Designing an antibody against an Acidimicrobiales thioesterase

The target thioesterase sequence: MVCFDDAIESWMDFIGLGRPHREVHAVTTFSAQNHVTYVREVQEGANLKVTTQLLGFDWKRVHAIQVMWNVDENFIAATCEVMSLHVSEETRRVSEMDESAYSRLTEIWASHKELEVPDQVGQTMSVPGWPPSSP

The starting antibody Fv: VH: QVQLVQSGSELKKPGASVKVSCKASEYDITDKDINWVKQAPGQGFEWMGWIETFLGEPTYAQGFTGRFVFSLDTSVSTAYLQISSLKAEDTATYYCANEDNETIQYWGQGTTVTVSS VL: DVVMTQTPPSLPVNPGEPASISCRSSQSRLSKYSSKLLHWYLQKPGQSPQLLIYKVSNRFSGVPDRFSGSGSGTDFTLKISWVEAEDVGVYFCSQIVGTPTTFGGGTKLEIK

In silico complex, binder last:
């Protein structure tokens, strides 16, 4: 999770919602939902890279999937699907991002919409057949 | 423009419960959060709290953290206020109001709950 | 809690005359963003509240341009450049910066 925490902050910087912006405008981006899938174990000290793919957005929300790669052995180690909410620190309420951030997301979507969506997106957790049938 | 329609007014006895509905129309209920506001007879408005409609996460004002429950059913585009163990002091008109970008915009028509023995 | 104090509590006016309603917050200092989160509403007789002015000075959709809002810090004003019979009702401000959200006590505008 620590690598994903660093990657989400880099992602926020990239879209114009990083710490400098948040401190000036008294806003935060709250990770409202996270779904982590561990695909393959990595060794301590492995060289890891996290990529971020935009899945969707509106004025209040950013949906993305982060993919952790083992660079040394070239495999996917884990994924983290994130729904982020734009929140005012002063009111603790959901608020709209500014036009600069929205325009940046629009630009990113133009290229990211062409990417294949990873299989881990939209996964739900269940026990097959649960709950048991009532007699 | 009518965006929120509330259930009808109710007469209740002390100790009963009431569930006020607030149906969103002409927009997706998850796009705007729902605030609940109390107006007792002859009094001003008292904010009871809100429910964040994307996650269904309620926040209650102090004084409304016990007997009051906000809930959401997105399948029927409806938010609910439930008041249990009704007291005479609960006699009021209750409003739902939607909120977009830190602005309470449209109010429902209000639901008057009267609690009397 | 942030107390919103409105003046006057009652405002009789003749049709065609201007009207001015004041709203003062109990907080002596607000951030530059919190001063922008003051809204004005009108509750006409027998109706639910309707939004007039949001974020200090922005007219909501369908609100006539004879309504204007201004202010900063702790002092805010709603102005009606000329009053019409349809303007009768209770006007109130709200702030959403502090928790809880609070409302002014209201100003009843009446035609003389």
């Amino acid at each position: 999770m620590v690598c994903f925490d660093d990657a989400i902050e880099s992602w926020m910087d990239f879209i114009g919602l990083g710490r400098p912006h948040r401190e000036v405008h008294a806003v935060t981006t709250f990770s409202a939902q996270n779904h982590v899938t561990y695909v393959r174990e990595v060794q301590e000290g492995a060289n890891l890279k996290v990529t971020t793919q935009l899945l969707g957005f509106d004025w209040k929300r950013v949906h993305a999937i982060q993919v952790m790669w083992n660079v040394d052995e070239n495999f996917i180690a884990a994924t983290c699907e994130v729904m982020s909410l734009h929140v005012s620190e002063e009111t603790r309420r959901v608020s709209e991002m500014d036009e600069s951030a929205y325009s940046r997301l629009t630009e990113i979507w133009a290229s990211h919409k062409e990417l294949e969506v990873p299989d881990q997106v939209g996964q739900t957790m269940s026990v097959p057949g649960w709950p048991p049938s009532s007699p | 423009q009518v965006q929120l329609v509330q259930s009808g007014s109710e007469l209740k006895k002390p100790g009963a419960s009431v569930k006020v509905s607030c149906k969103a129309s002409e927009y997706d209920i998850t796009d705007k959060d729902i605030n609940w506001v109390k107006q007792a007879p002859g009094q001003g408005f008292e904010w009871m709290g809100w429910i964040e409609t994307f996650l269904g996460e309620p926040t209650y004002a102090q004084g409304f953290t016990g007997r009051f429950v906000f809930s959401l059913d997105t399948s029927v585009s409806t938010a609910y206020l439930q008041i249990s163990s009704l007291k005479a002091e609960d006699t009021a008109t209750y409003y739902c109001a939607n909120e977009d970008n830190e602005t309470i915009q449209y109010w429902g028509q209000g639901t008057t709950v009267t609690v009397s023995s | 809690d942030v107390v919103m104090t409105q003046t006057p509590p009652s405002l009789p006016v003749n049709p065609g005359e201007p009207a001015s309603i004041s709203c003062r917050s109990s907080q002596s200092r607000l951030s530059k963003y919190s001063s922008k989160l003051l809204h004005w509403y009108l509750q006409k007789p027998g109706q639910s509240p309707q939004l007039l002015i949001y974020k200090v000075s922005n007219r909501f959709s369908g609100v006539p341009d004879r309504f204007s809002g201004s202010g900063s810090g702790t002092d805010f004003t709603l102005k009606i450049s000329w009053v019409e019979a349809e303007d009768v009702g209770v006007y109130f401000c709200s702030q959403i910066v502090g928790t809880p959200t609070t409302f002014g006590g209201g100003t009843k505008l009446e035609i003389k």

The site combines strand residues (Ala32, Gln33, Arg61, Met83, Leu85, Ser88) with loop residues, notably Lys60 and the stretch from Glu90 to Glu96, which includes Arg93. Antibody residues carry VH or VL, and unprefixed residues are the target's. Numbering is sequential along each chain. All structures and outcomes here are computed, with no experiments behind them.

Should VH F54Y+N101K with VL Y33K+T101E be avoided? Yes, predicted binding drops from the start. VH Tyr54 gains a hydrogen bond to Gln33 but leaves Arg61. VH Lys101 loses the hydrogen bond to Glu96's backbone, and VL Lys33 gives up the tyrosine's broad packing around His25. VL Glu101 forms a salt bridge with Arg93, apparently without offsetting the losses.

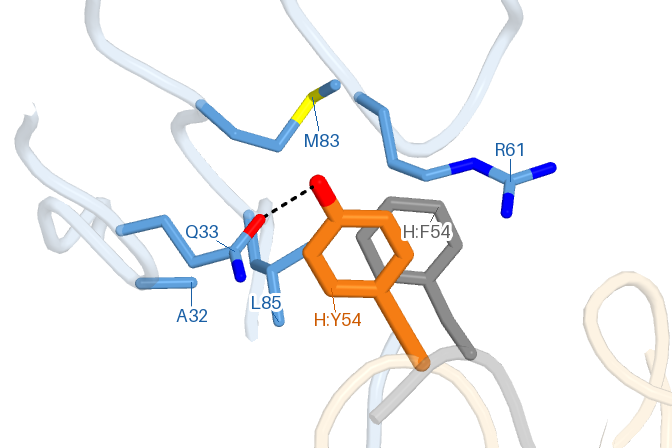
VH F54Y beside Ala32, Gln33, Arg61, Met83 and Leu85, with the old side chain gray, the new one orange and the target's residues blue. Here and below, any dashes link polar atoms that lie close in one sampled model; a bond that most other predictions lack is treated as absent in the text.

Does VL Y33Q+I96D+V97Y bind less or more avidly than the start? Less avidly, the prediction says. The variant cannot be placed reliably, so its contacts are unknown. VL Ile96 had rested against Arg93, and a short, charged aspartate may be a poor replacement.

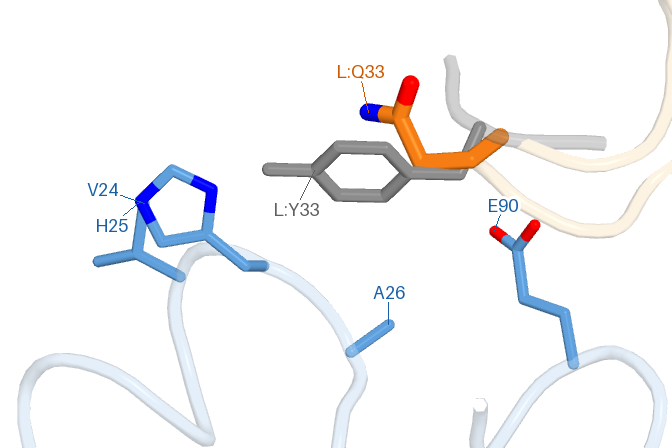
VL Y33Q with Val24, His25, Ala26 and Glu90.

What happens if we go with VH E52M and VL Y33K? Predicted binding improves, and this becomes the best design so far. In CDR-H2, VH Glu52 only brushed Leu85 and Val94, whereas methionine packs against Val94. A nonpolar side chain plausibly suits those neighbours better than a charge. VL Lys33 loses the tyrosine's hydrogen bonds and packing, so those seem dispensable, though neither substitution is tested alone.

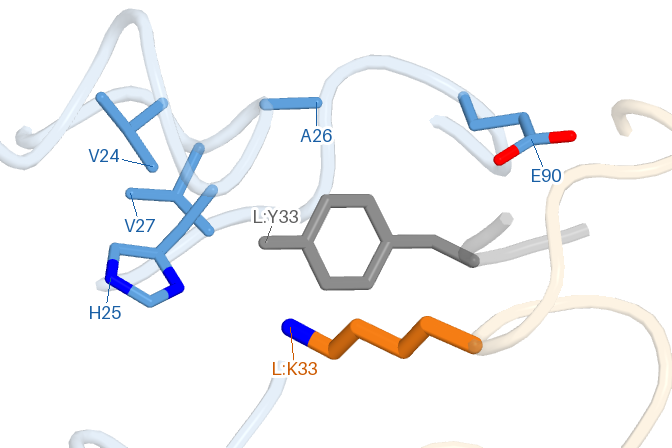
VL Y33K with Val24, His25, Ala26, Val27 and Glu90.

VH D31E with VL S31N: keep or toss? Either, since predicted binding is about the same, and the pair is not carried forward. The longer VH Glu31 keeps a backbone hydrogen bond to Lys60 but loses the salt bridge with Arg61. VL Asn31 still hydrogen-bonds to Glu90. New packing of VH Met52 against Leu85 may help balance the loss.

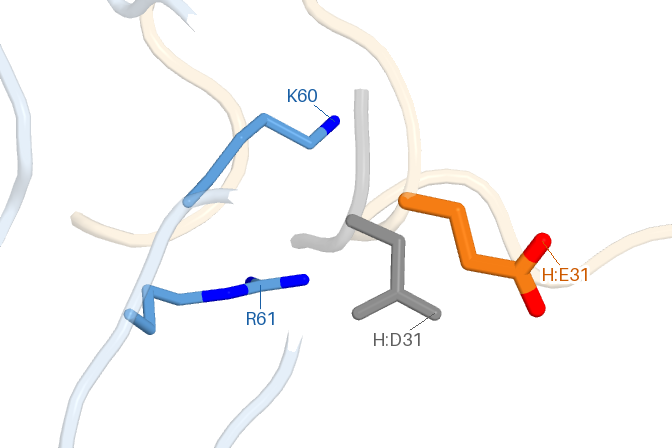
VH D31E with Lys60 and Arg61.

Would you expect VH T30D with VL S34F to destabilise the complex? No, modelled stability stays about the same, and the best design so far stands. VH position 30 only grazes Arg61 with either residue. VL Phe34 gives up serine's hydrogen bond and packing with Glu90, suggesting that little depends on them.

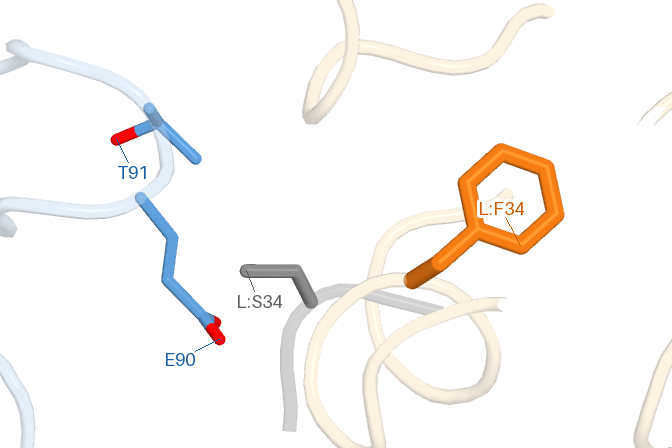
VL S34F with Glu90 and Thr91.

Is VH I29F+N101D with VL G98H a neutral change? No, it is predicted to be beneficial, and all three are kept. VH Phe29 and VL His98 make no lasting target contact. In CDR-H3, VH Asp101 retains the hydrogen bond to Glu96's backbone but puts a negative charge near that glutamate, hardly an obvious gain. The benefit may be indirect, as VH Asp31 adds a salt bridge with Lys60 and VH Asn35 regains a hydrogen bond to Arg93.

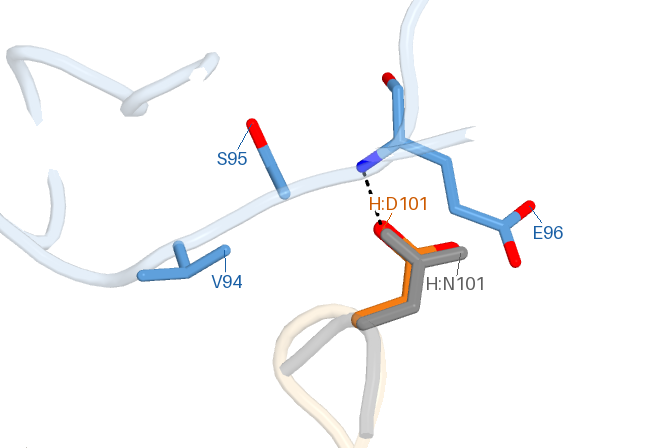
VH N101D with Val94, Ser95 and Glu96.

Should VH F54Y+E102D with VL S31V+I96K be avoided? Yes, predicted binding falls far below the best design so far. No dependable pose emerges, so we can only infer from the old contacts. VH Glu102 hydrogen-bonded to Ser88 and Thr91, which a shorter aspartate may not reach. VL Lys96 would bring a positive charge toward Arg93, and VH Tyr54 adds a hydroxyl near nonpolar Met83 and Leu85.

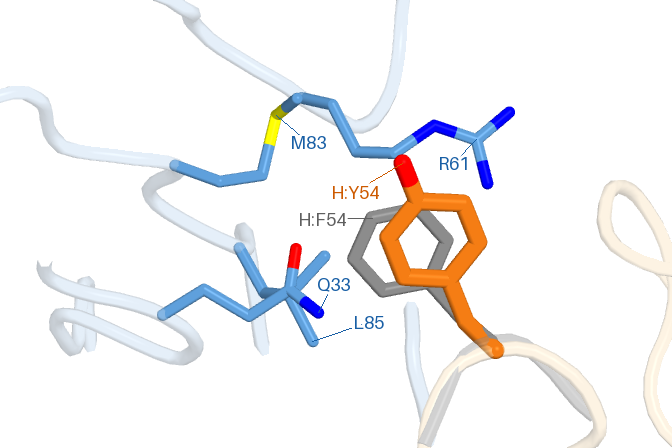
VH F54Y, laid onto the earlier design's pose, with Gln33, Arg61, Met83 and Leu85.

Does VH E57K with VL S31N+S34H+T99E bind less or more avidly than the best design so far? More avidly, by prediction, and all four are carried forward. None of the new residues holds a steady contact with the target, and the hydrogen bond from VL Ser31 to Glu90 disappears. The contacts do not explain this gain.

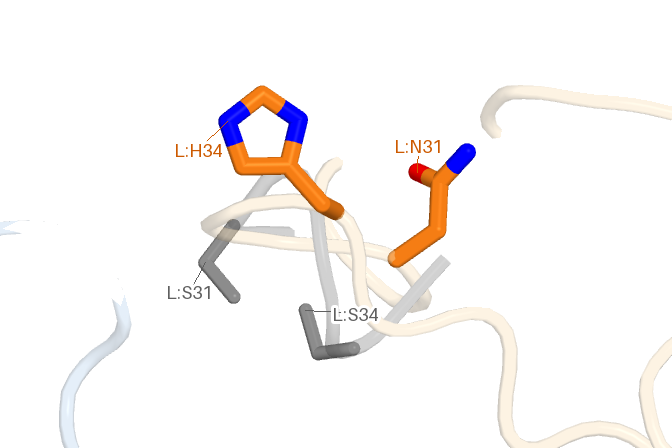
VL S34H and S31N, with the old binder laid onto the new pose and no target residue close enough to draw.

What happens to binding with VH L55Y+D100Q? It is predicted to get much weaker. VH Leu55 lay against Ala32 and Gln33, while the bulkier tyrosine keeps only Ala32. Neutral VH Gln100 removes a like charge near Glu96 but also the salt bridge with Lys60. VH Asp31 loses its bridge to that lysine too, so poorer charge pairing and poorer packing may both contribute.

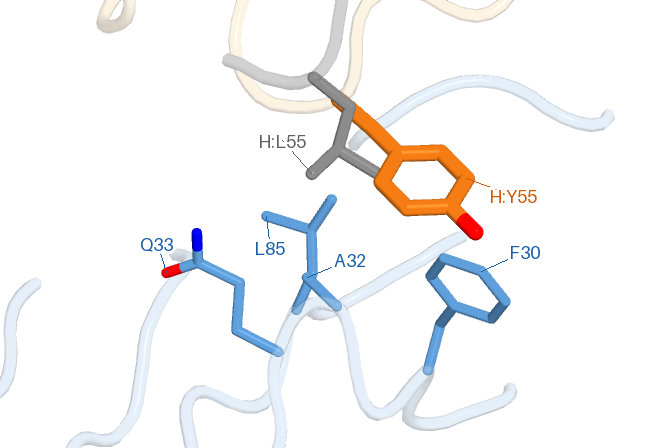
VH L55Y with Phe30, Ala32, Gln33 and Leu85.

VH N35R+D101N with VL I96G: keep or toss? Toss, as computed binding worsens sharply. VH Arg35 replaces a hydrogen bond to Arg93 with a nearby positive charge. VL Gly96 has no side chain to pack against that arginine, and VL Thr101 loses its hydrogen bond to it. VH Asn101 still holds Glu96's backbone, so the disruption around Arg93 is the likelier cause.

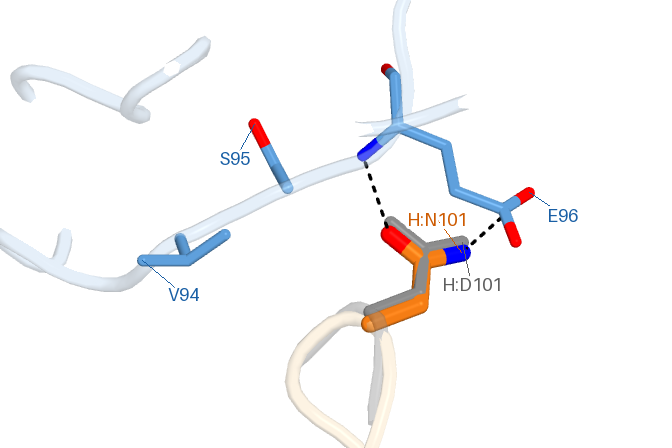
VH D101N with Val94, Ser95 and Glu96.

Would you expect VH K32Y with VL R29L+S35K+L38F to destabilise the complex? Yes, the modelled complex is less stable. None of the original residues had a lasting target contact. VH Tyr32 now just brushes Lys60, and VL Lys35 skims Ser88 and Ser95. The salt bridge from VH Asp31 to Lys60 is lost, which may matter, but the contacts offer little else.

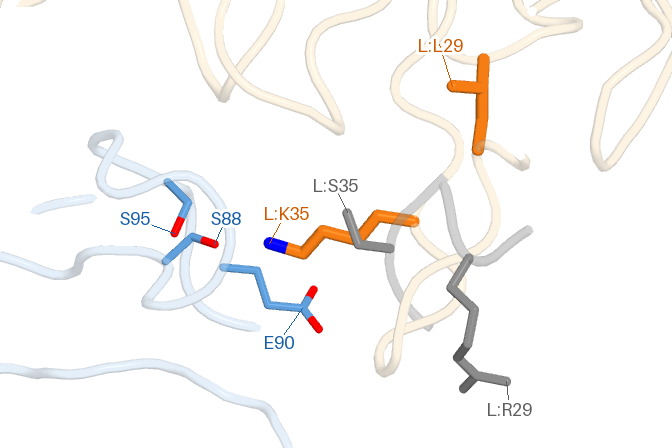
VL S35K and R29L with Ser88, Glu90 and Ser95.

Is VH E99Q+D100Q with VL L37I+T101A neutral for binding? No, it is predicted to be highly detrimental, and the variant finds no trustworthy pose. VH Glu99 and VH Asp100 formed salt bridges with Arg93 and Lys60 respectively, which glutamines cannot do. Alanine also lacks the hydroxyl with which VL Thr101 could bond to Arg93. Losing these partners together probably explains the drop.

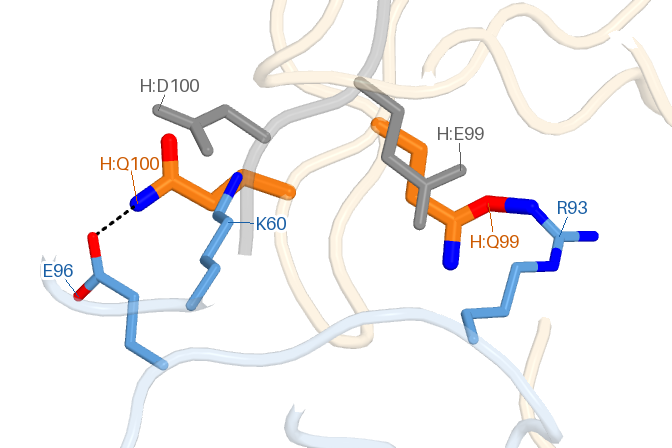
VH E99Q and D100Q with Lys60, Arg93 and Glu96.

Should VH D101N with VL K32E+K33Y+V97I be avoided? Yes, predicted binding drops. VH Asn101 relieves the like charge and adds a hydrogen bond to Glu96, and the restored VL Tyr33 packs against His25. VL Glu32 makes no steady contact, and VL Ile97 stays marginal. These contacts look harmless or helpful and leave the decline unexplained.

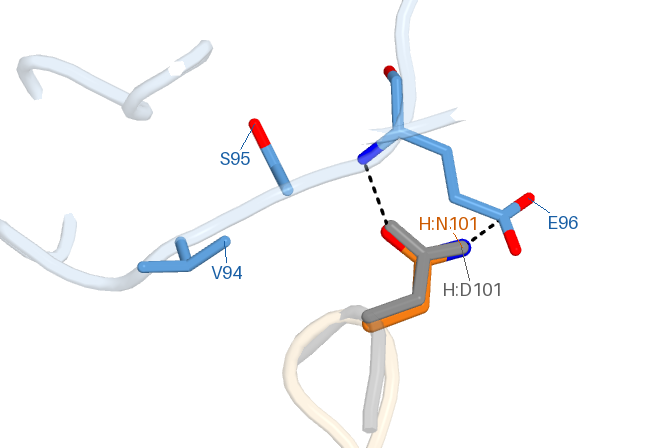
VH D101N with Val94, Ser95 and Glu96.

Does VH T30M+D31S+L55F with VL S35F bind less or more avidly than the best design so far? Less avidly, according to the prediction. VH Phe55 packs more widely, reaching Ser31, Met83 and Leu85, and VH Met30 gains a backbone hydrogen bond to Arg61. VL Phe35 stays off the target. VH Ser31, however, loses aspartate's salt bridges with Lys60 and Arg61, which may outweigh the added packing.

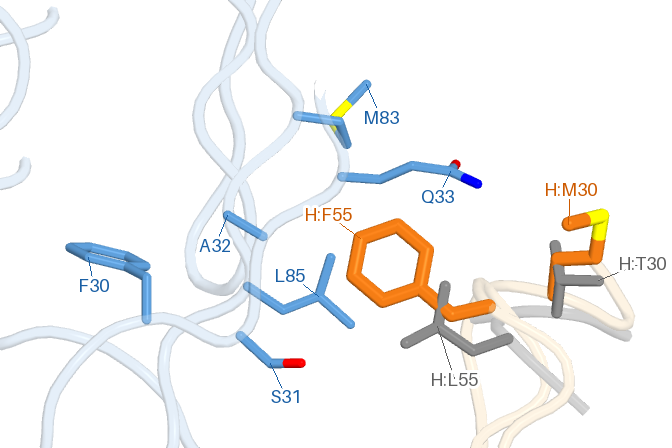
VH L55F and T30M with Phe30, Ser31, Ala32, Gln33, Met83 and Leu85.

The best design overall carries VH I29F+E52M+E57K+N101D and VL S31N+Y33K+S34H+G98H+T99E. It is predicted to bind far better than the start, with moderate confidence in the modelled interface.

Its sequence: VH: QVQLVQSGSELKKPGASVKVSCKASEYDFTDKDINWVKQAPGQGFEWMGWIMTFLGKPTYAQGFTGRFVFSLDTSVSTAYLQISSLKAEDTATYYCANEDDETIQYWGQGTTVTVSS VL: DVVMTQTPPSLPVNPGEPASISCRSSQSRLNKKHSKLLHWYLQKPGQSPQLLIYKVSNRFSGVPDRFSGSGSGTDFTLKISWVEAEDVGVYFCSQIVHEPTTFGGGTKLEIK

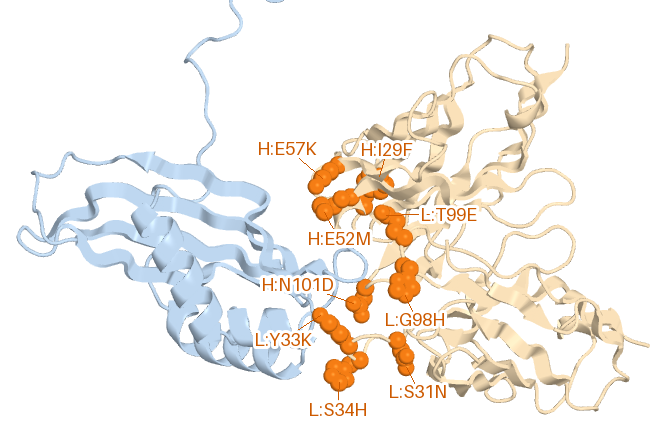
The whole final complex, with the target pale blue, the binder pale orange and the side chains that differ from the start as orange spheres.

What does this target want? Substitutions always came in groups, so each preference is an inference. Above all, the predictions favor partners for its positive charges. Arg93 is met by acidic VH Glu99, hydrogen bonds from VH Asn35 and VL Thr101, and packing from VH Trp50 and VL Ile96. Lys60 pairs with VH Asp31 and VH Asp100, and VH Asp31 also reaches Arg61.

The predictions also favor nonpolar VH Met52, VH Phe54 and VH Leu55 over the patch formed by Ala32, Met83, Leu85 and Val94. They favor glutamate at VH 102 to reach Ser88 and Thr91, and aspartate at VH 101 against Glu96's backbone, despite the like charge. Contacts from CDR-L1 to His25 and Glu90 appear expendable.

The changes to avoid, going by the predictions, are neutralising VH 31, 99 or 100, placing a positive charge beside Arg93, replacing VL Ile96 with a charged residue or glycine, and putting tyrosine at VH 54 or 55.